Designing an antibody Fv against Mycobacterium tuberculosis ferredoxin

Target ferredoxin: TYVIGSECVDVMDKSCVQECPVDCIYEGARMLYINPDECVDCGACKPACRVEAIYWEGDLPDDQHQHLGDNAAFFHQVLPGRVAPLGSPGGAAAVGPIGVDTPLVAAIPVECP

Starting Fv: VH: QVQLQESGPGLVKPSETLSLTCTVSGFSFSKSGIHWVRQAPGKGLEWLGVIYGVGTSKYNTPFTSRLTISVDTSKNQFSLKLSSVTAADTAVYYCARNRRGYFDHWGQGTLVTVSS VL: EIVLTQSPDFQSVTPKEKVTITCRASQSIRDELHWYQQKPDQSPKLLIKHANKLESGIPSRFSGSGSGTDFTLTINSLEAEDAATYYCQQHDGLPWTFGQGTKLEIK

The two are predicted to dock like this:
Amino acid sequence: TYVIGSECVDVMDKSCVQECPVDCIYEGARMLYINPDECVDCGACKPACRVEAIYWEGDLPDDQHQHLGDNAAFFHQVLPGRVAPLGSPGGAAAVGPIGVDTPLVAAIPVECP
Amino acid sequence: QVQLQESGPGLVKPSETLSLTCTVSGFSFSKSGIHWVRQAPGKGLEWLGVIYGVGTSKYNTPFTSRLTISVDTSKNQFSLKLSSVTAADTAVYYCARNRRGYFDHWGQGTLVTVSS
Amino acid sequence: EIVLTQSPDFQSVTPKEKVTITCRASQSIRDELHWYQQKPDQSPKLLIKHANKLESGIPSRFSGSGSGTDFTLTINSLEAEDAATYYCQQHDGLPWTFGQGTKLEIK
């Protein structure tokens, strides 16, 4: 799977969304998340990201490894304010912006540009 | 072992539909995309399009009106149909797997000649 | 569409010599460039991925370099079996495109 790391937090460039052939990039509040069960490893999203936040899972920098599990947790765990996991909805367009983040991302300090 | 093999008629008449099949094995195509690439005799490689295991397809712009790529999951087969062919469509046609941006496995290719 | 232009189109080369092939992109493609070798009547074979990563099983005499718009494939000590046509391919944006090819022949 491809993984979105912390460089996306509070930037949310979204250029990657249009490049995903299976529409597996979902919108949280501060960050975008790739569904690892829907991802087909095509790699089209990586070069589209203007802040270079997207990595193939095997290429994650040491300080980004927690995002492998966290991108997955966005879909497999019950997010704050919801009653069931998102699972695999079959595309981000079907559900629209989710509007919440994982606890990990929500805890990241807000930085001013 | 990942294998791809193209099959179909080697001769197609002008204005008819070119129809090819790619049979695949050794990988799960639900997590993969299968691409079609062609090469006119003595010329370079031209990307035609892709179909992903979920049924989503994308086509190179010049072919959007003539090209259909489909999948039959029960047979592990991918199909290419190119309508209204001319002599310019004479080429070797390849199916290939692309993962992470590069084509890591290719079929052997099949020559299709468009001639009356 | 991203156009890839290779140089030269054709080169006659001597065994044991160093050979350099270039690929220029019409816009920045970062490191999203891959190299293939195609021998007569064969399918293309992946050599280099992501500008400079050698594919498993490819001899170390092959190397790649570059980023942005200018990329180079190098064969450090040419062998007779390296006579083939070489293509670059970009994965920065659809449609995926290839360079026009560089044919190497042995003198």

Numbering is sequential along each chain. Residues marked heavy or light belong to the binder, and all others to the target. Every structure and outcome here is computed, not measured.

The site centres on the loop from C39 to A44. In the starting design, heavy R99 and light H91 contact this loop, while heavy R100 holds the D41 backbone and reaches Y2, W56 and D59. Nearby, heavy CDR2 covers P21 and V22, and light CDR1 meets K46 and P47. Each trial modifies the parent sequence, meaning the best design so far.

1. Problem: Are heavy R100→K and light H91→N expected to increase affinity?

Solution: No; little change is expected, and the parent sequence stays. Heavy K100 keeps the D41 backbone bond and the packing against Y2 and W56, but loses the D59 salt bridge. Light N91 gives up a hydrogen bond to the C42 backbone. New salt bridges from light K53 to D59 and light D31 to K46 may compensate.

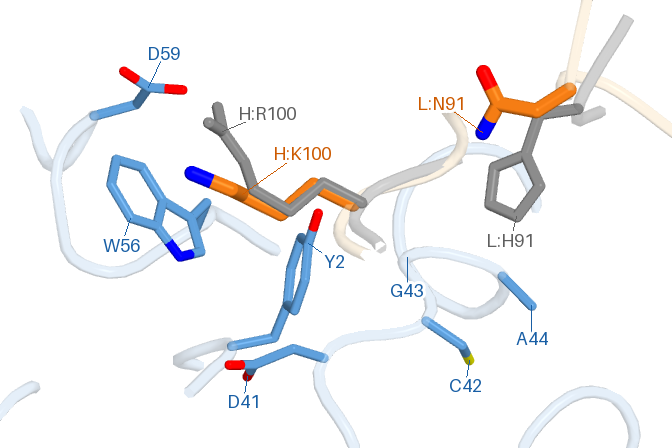
Heavy R100→K and light H91→N near D41, C42 and D59, with old side chains gray, new ones orange and target residues blue. Dashes in these pictures mark polar contacts in a single prediction; some don't hold up in repeat predictions, and the text doesn't count them.

2. Problem: Would a variant with heavy G33→N, light E55→Q and light H91→N be preferred over the parent sequence?

Solution: Yes, it is predicted to bind better and becomes the parent sequence. Where glycine made no lasting contact, heavy N33 hydrogen-bonds to the V40 backbone and rests against V40 and C42. Light position 55 stays off the target, and light N91 again loses the C42 bond. Heavy N33 is thus the likeliest contributor, though it is not tested alone.

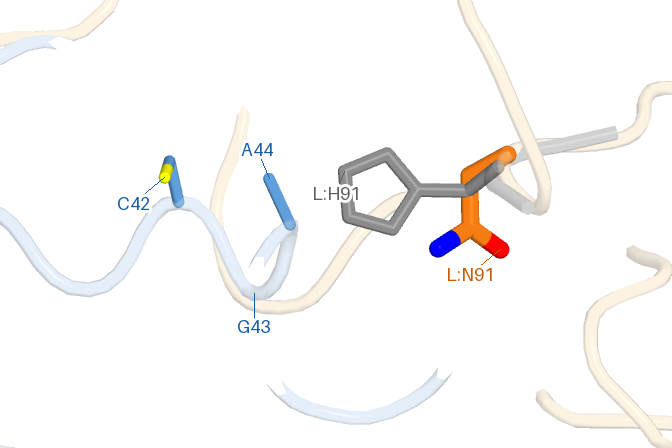
Light H91→N beside C42, G43 and A44.

3. Problem: Do heavy N98→K and heavy R100→W affect binding?

Solution: They seem to: predicted binding weakens sharply, and both are dropped. In the parent sequence, heavy N98 grazes C42 and heavy R100 engages D41, W56 and D59. The variant cannot be placed reliably, so its contacts offer no explanation. A longer lysine and a bulky, uncharged tryptophan may fit poorly against the central loop.

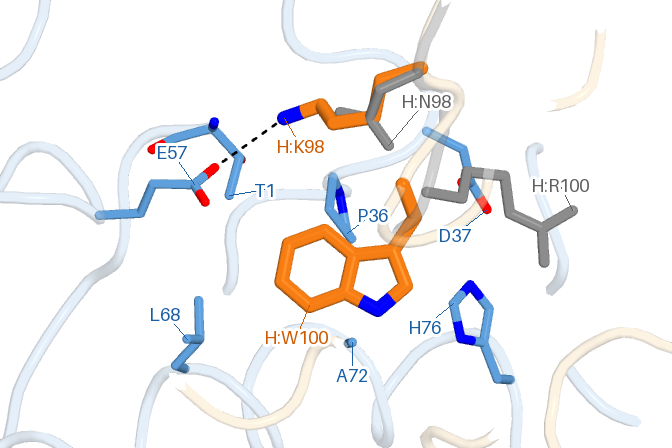
Heavy N98→K and heavy R100→W, with the old binder overlaid on the new pose, near T1, P36, D37 and E57.

4. Problem: Are heavy R100→E and light E32→S expected to increase affinity?

Solution: No; a decrease is expected, and neither is kept. Heavy E100 retains the D41 backbone bond and hydrogen-bonds to W56, but its negative charge cannot pair with D59. The short light S32 loses the K46 salt bridge and the packing with P47. Either lost charge pair could account for the decline.

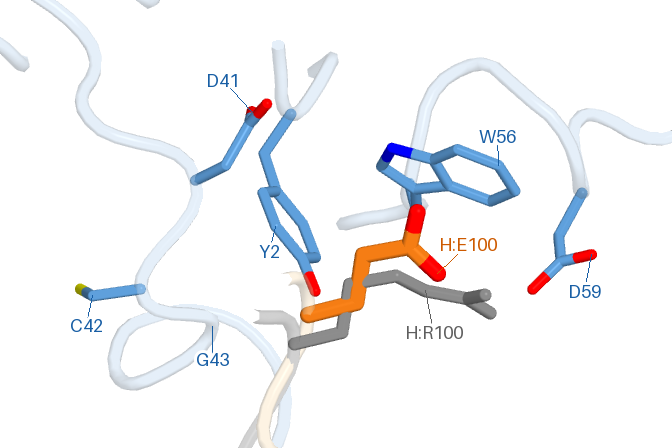
Heavy R100→E among Y2, D41, W56 and D59.

5. Problem: Would light E32→Y with light D92→F be preferred for engaging the target?

Solution: No; neither design is predicted to bind better, so the parent sequence stands. Light Y32 replaces the K46 salt bridge with a hydrogen bond and packing, and light F92 lies against P47, which aspartate only brushed. Elsewhere, heavy N98 gains a bond to the C42 backbone while heavy R99 loses its D41 salt bridge. The gains and losses may cancel.

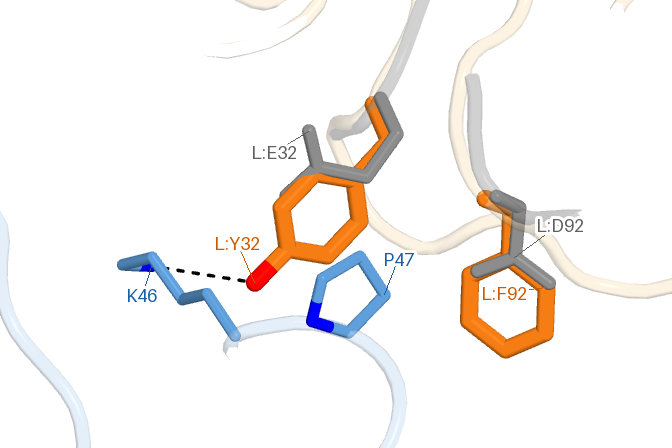
Light E32→Y and light D92→F beside K46 and P47.

6. Problem: Do heavy R99→Y and heavy R100→L change how the Fv binds?

Solution: They seem to: modelled binding weakens, and they are discarded. Heavy Y99 touches D41, and heavy L100 fits against Y2, D41 and W56, but the arginines' salt bridges to D41 and D59 are gone. Although light K53 picks up D59, neutral packing appears a poor substitute for positive charge in this heavy loop.

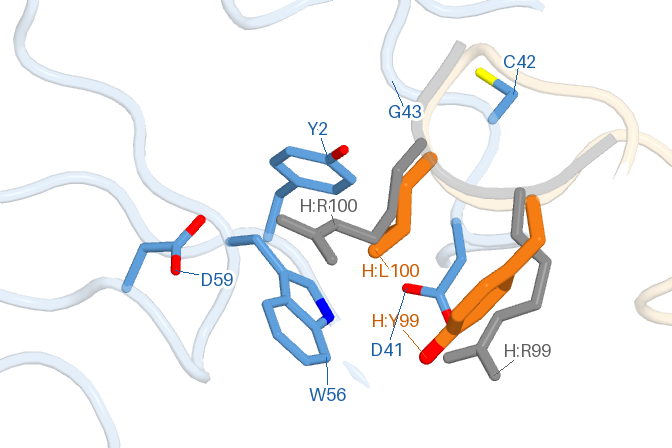
Heavy R99→Y and heavy R100→L near Y2, D41, W56 and D59.

7. Problem: Is affinity expected to rise with heavy S57→T, light H50→E, light D92→F and light L94→F?

Solution: Yes, an increase is expected, and all four enter the parent sequence. Light F92 settles on P47, a natural partner for an aromatic ring, and light F94 newly skims E19 and A44. Heavy T57 stays clear of the target, but its neighbours engage: heavy T56 meets P21 and heavy K58 pairs with E19. Heavy N98 also bonds to the C42 backbone. These gains may outweigh placing light E50 near the similarly charged D59, but no single substitution can be credited.

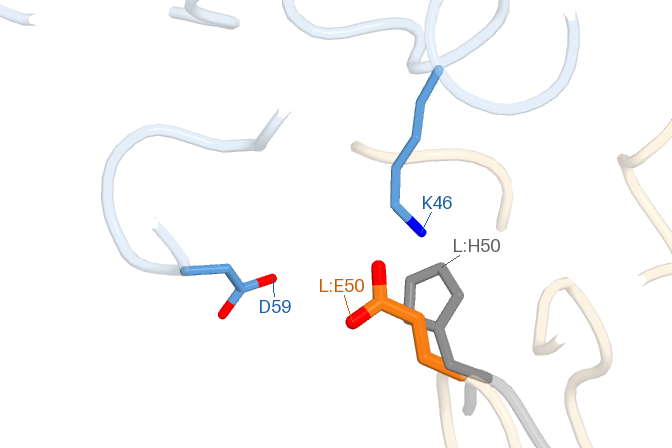
Light H50→E with K46 and D59.

8. Problem: Would a variant carrying heavy R100→L, light R30→Q, light N91→F and light F94→Y be preferred?

Solution: No, the parent sequence is predicted to bind better and is retained. Heavy L100 loses the D59 salt bridge, and light Q30 loses the E52 salt bridge and bonds to the P47 and C49 backbones. Light Y94 makes no stable contact, and heavy K58 releases E19. New packing by light F91 across C42, G43 and A44 apparently cannot repay these polar losses.

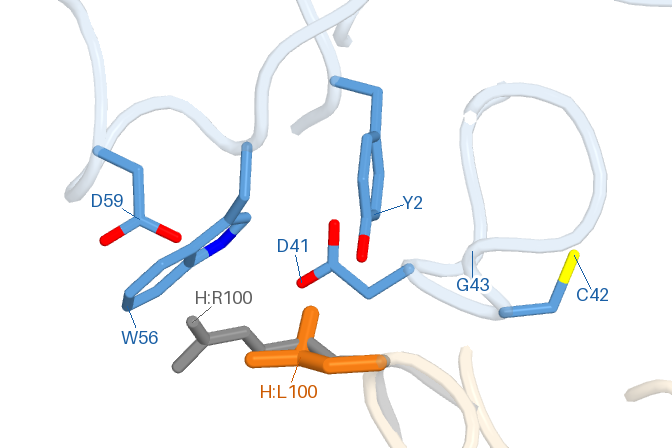
Heavy R100→L among Y2, D41, W56 and D59.

9. Problem: Do heavy G53→S and heavy F103→I affect binding?

Solution: They seem to: predicted binding improves, and both are carried forward. Neither position holds the target before or after, so contacts do not explain the gain. An indirect effect on loop shape is possible.

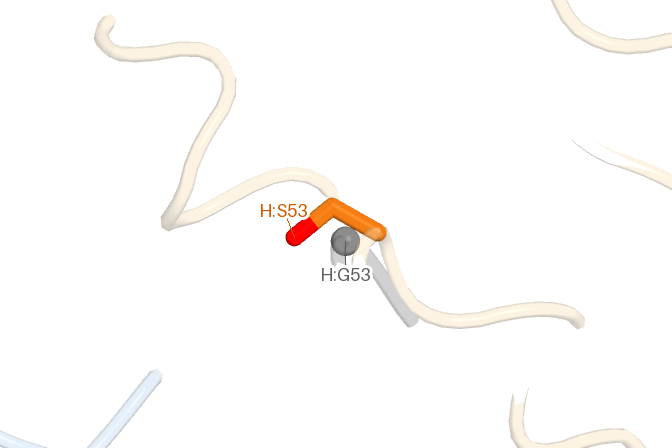
Heavy G53→S, with no target residue near enough to draw.

10. Problem: Are heavy N33→L, light R30→F, light E32→Q and light F92→W expected to increase affinity?

Solution: No; a large decrease is expected, and none is kept. With no dependable pose, the cause can only be inferred. The side chains of heavy L33 and light F30 cannot make their predecessors' hydrogen bonds to the V40, P47 and C49 backbones. Light Q32 lacks the charge that paired with K46, and light W92 adds bulk where phenylalanine met P47.

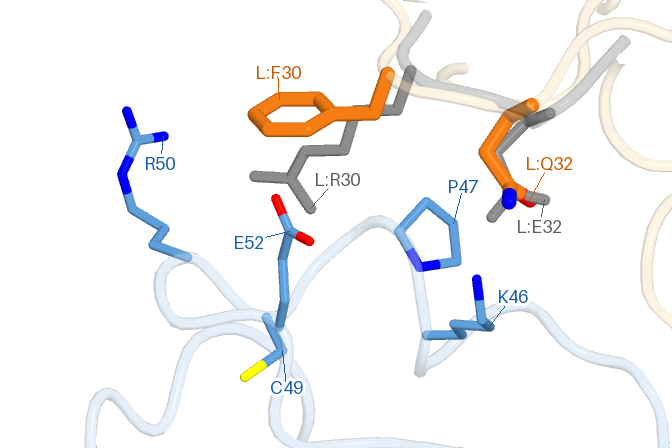
Light R30→F and light E32→Q with K46, P47, C49 and E52.

11. Problem: Would heavy N33→G, heavy V54→S and light F94→E be preferred over the parent sequence?

Solution: No, the parent sequence has better predicted binding and stays. Heavy G33 lets go of V40 and C42, and light E94 puts a negative charge beside E19. Heavy N98 also loses its C42 bond, and heavy R100 its D59 salt bridge. Heavy S54 adds a bond to the P21 backbone, seemingly too little to compensate.

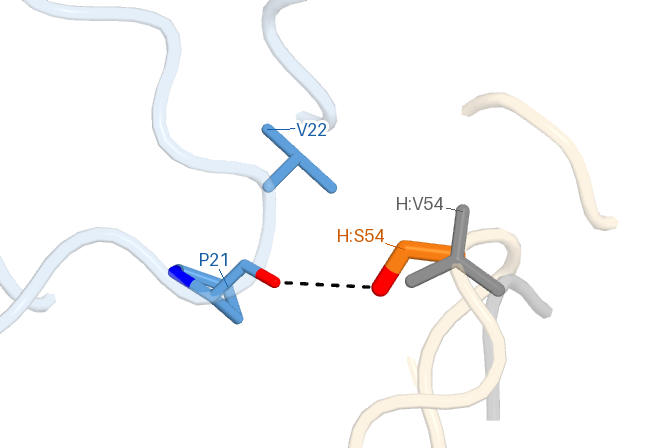
Heavy V54→S beside P21 and V22.

12. Problem: Is binding affected by heavy N33→G, heavy T56→I, light E32→S and light E50→H?

Solution: It seems so: computed binding weakens greatly, and the set is dropped. The variant's placement is too uncertain to read contacts from. The substitutions remove side chains that bonded to V40, P21 and K46, and these scattered losses plausibly outweigh any relief of repulsion near D59.

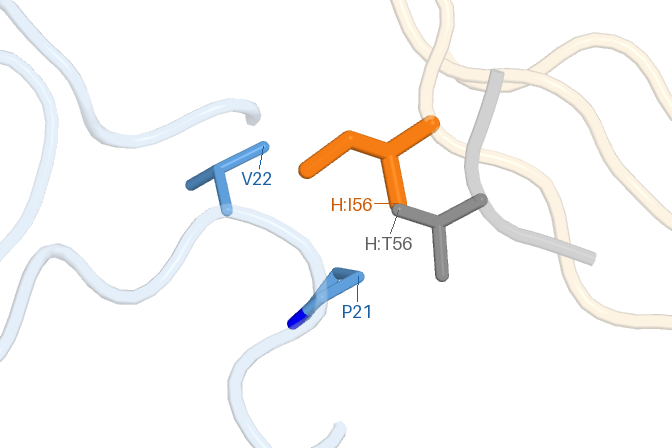
Heavy T56→I with P21 and V22.

13. Problem: Are heavy V54→S, light I29→V, light E50→H and light F94→T expected to raise affinity?

Solution: No; it is expected to stay about level, so the parent sequence remains. Heavy S54 trades packing against V22 for a bond to the P21 backbone. Light H50 removes the like charge near D59, but light K53 loses its salt bridge there. Light T94 gives up only faint contacts, and light position 29 stays off the target. These exchanges appear to balance.

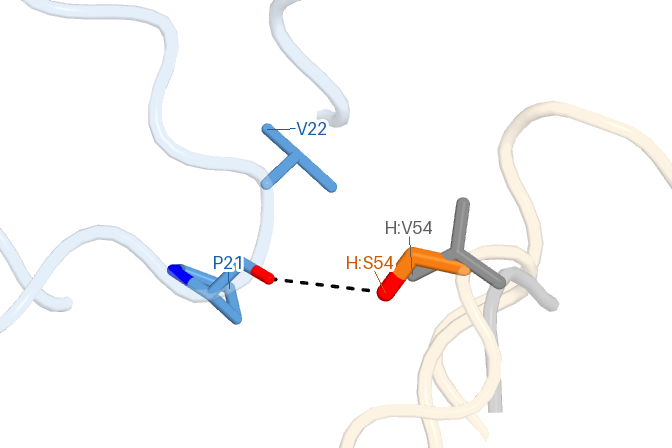
Heavy V54→S next to P21 and V22.

14. Problem: Would a variant with heavy N33→G, heavy N98→A and heavy R99→G be preferred?

Solution: No, the parent sequence is modelled to bind better and is kept. Removing the asparagines removes their hydrogen bonds to the V40 and C42 backbones. Heavy R99 only grazes D41 and W56 in this parent sequence, so the lost amides are the likelier cause.

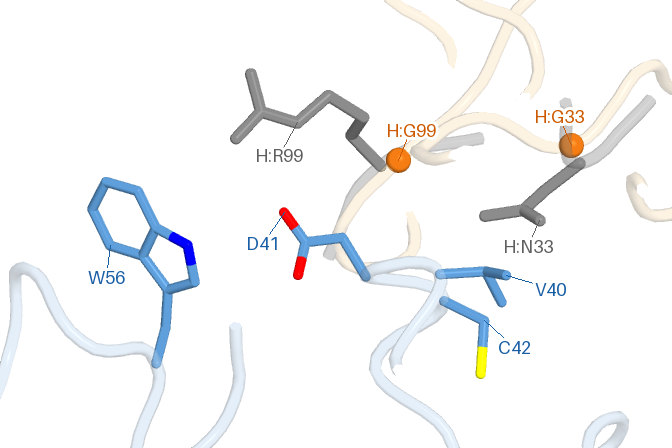
Heavy N33→G and heavy R99→G near V40, D41, C42 and W56.

15. Problem: Do light R30→N, light F92→Y and light F94→R affect binding?

Solution: They seem to: predicted binding weakens, and they are not adopted. Light Y92 still covers P47, and light R94 gains a salt bridge with E19. However, the shorter light N30 no longer reaches P47, C49 or E52, which may be the main cost. Heavy K31 also loses its C39 bond, and heavy T56 its packing with P21.

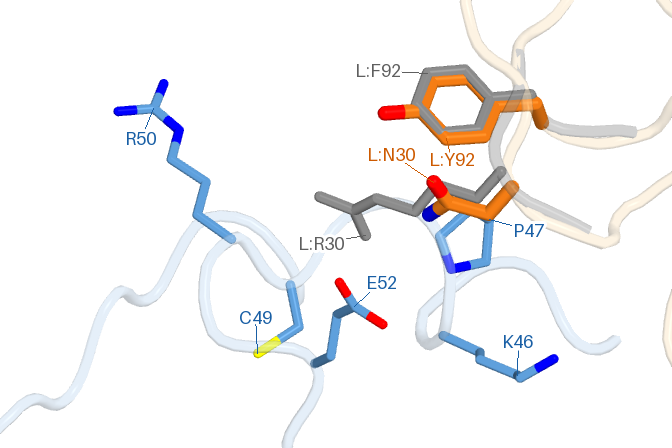
Light R30→N and light F92→Y with K46, P47, C49 and E52.

The best design overall comes from trial 9: VH: QVQLQESGPGLVKPSETLSLTCTVSGFSFSKSNIHWVRQAPGKGLEWLGVIYSVGTTKYNTPFTSRLTISVDTSKNQFSLKLSSVTAADTAVYYCARNRRGYIDHWGQGTLVTVSS VL: EIVLTQSPDFQSVTPKEKVTITCRASQSIRDELHWYQQKPDQSPKLLIKEANKLQSGIPSRFSGSGSGTDFTLTINSLEAEDAATYYCQQNFGFPWTFGQGTKLEIK

It carries heavy G33→N, G53→S, S57→T and F103→I, with light H50→E, E55→Q, H91→N, D92→F and L94→F. It is predicted to bind far better than the start, with moderate confidence in the modelled interface.

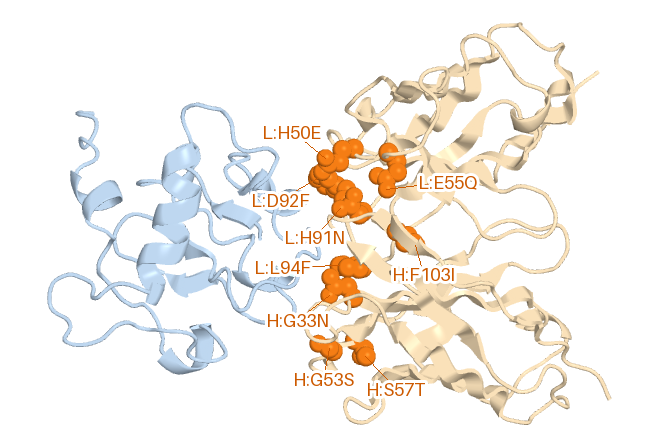
The final complex, with the target pale blue, the binder pale orange and side chains that differ from the start as orange spheres.

The predictions favor a binder that hydrogen-bonds to this target's exposed backbone. Asparagines at heavy 33 and 98 hold V40 and C42, supported by heavy K31 at C39 and the main chain of heavy 100 and 101 at D41 and C42. Around this core, they favor a long, positive side chain at heavy 100 near W56 and D59, and arginine at light 30 to reach P47, C49 and E52. Light 32 appears to need a partner for K46, either glutamate or possibly tyrosine. Aromatic rings at heavy 52 and light 92 cover P21 and P47, and heavy T56 adds a bond to the P21 backbone.

The predictions disfavor designs that remove the heavy 33 amide, make heavy 100 neutral or acidic, replace light R30 or shrink light 32 to serine, and possibly those with an acid at light 94. Added packing generally does not rescue predicted binding when several polar contacts are lost. Because the substitutions come in groups, each of these preferences remains an inference.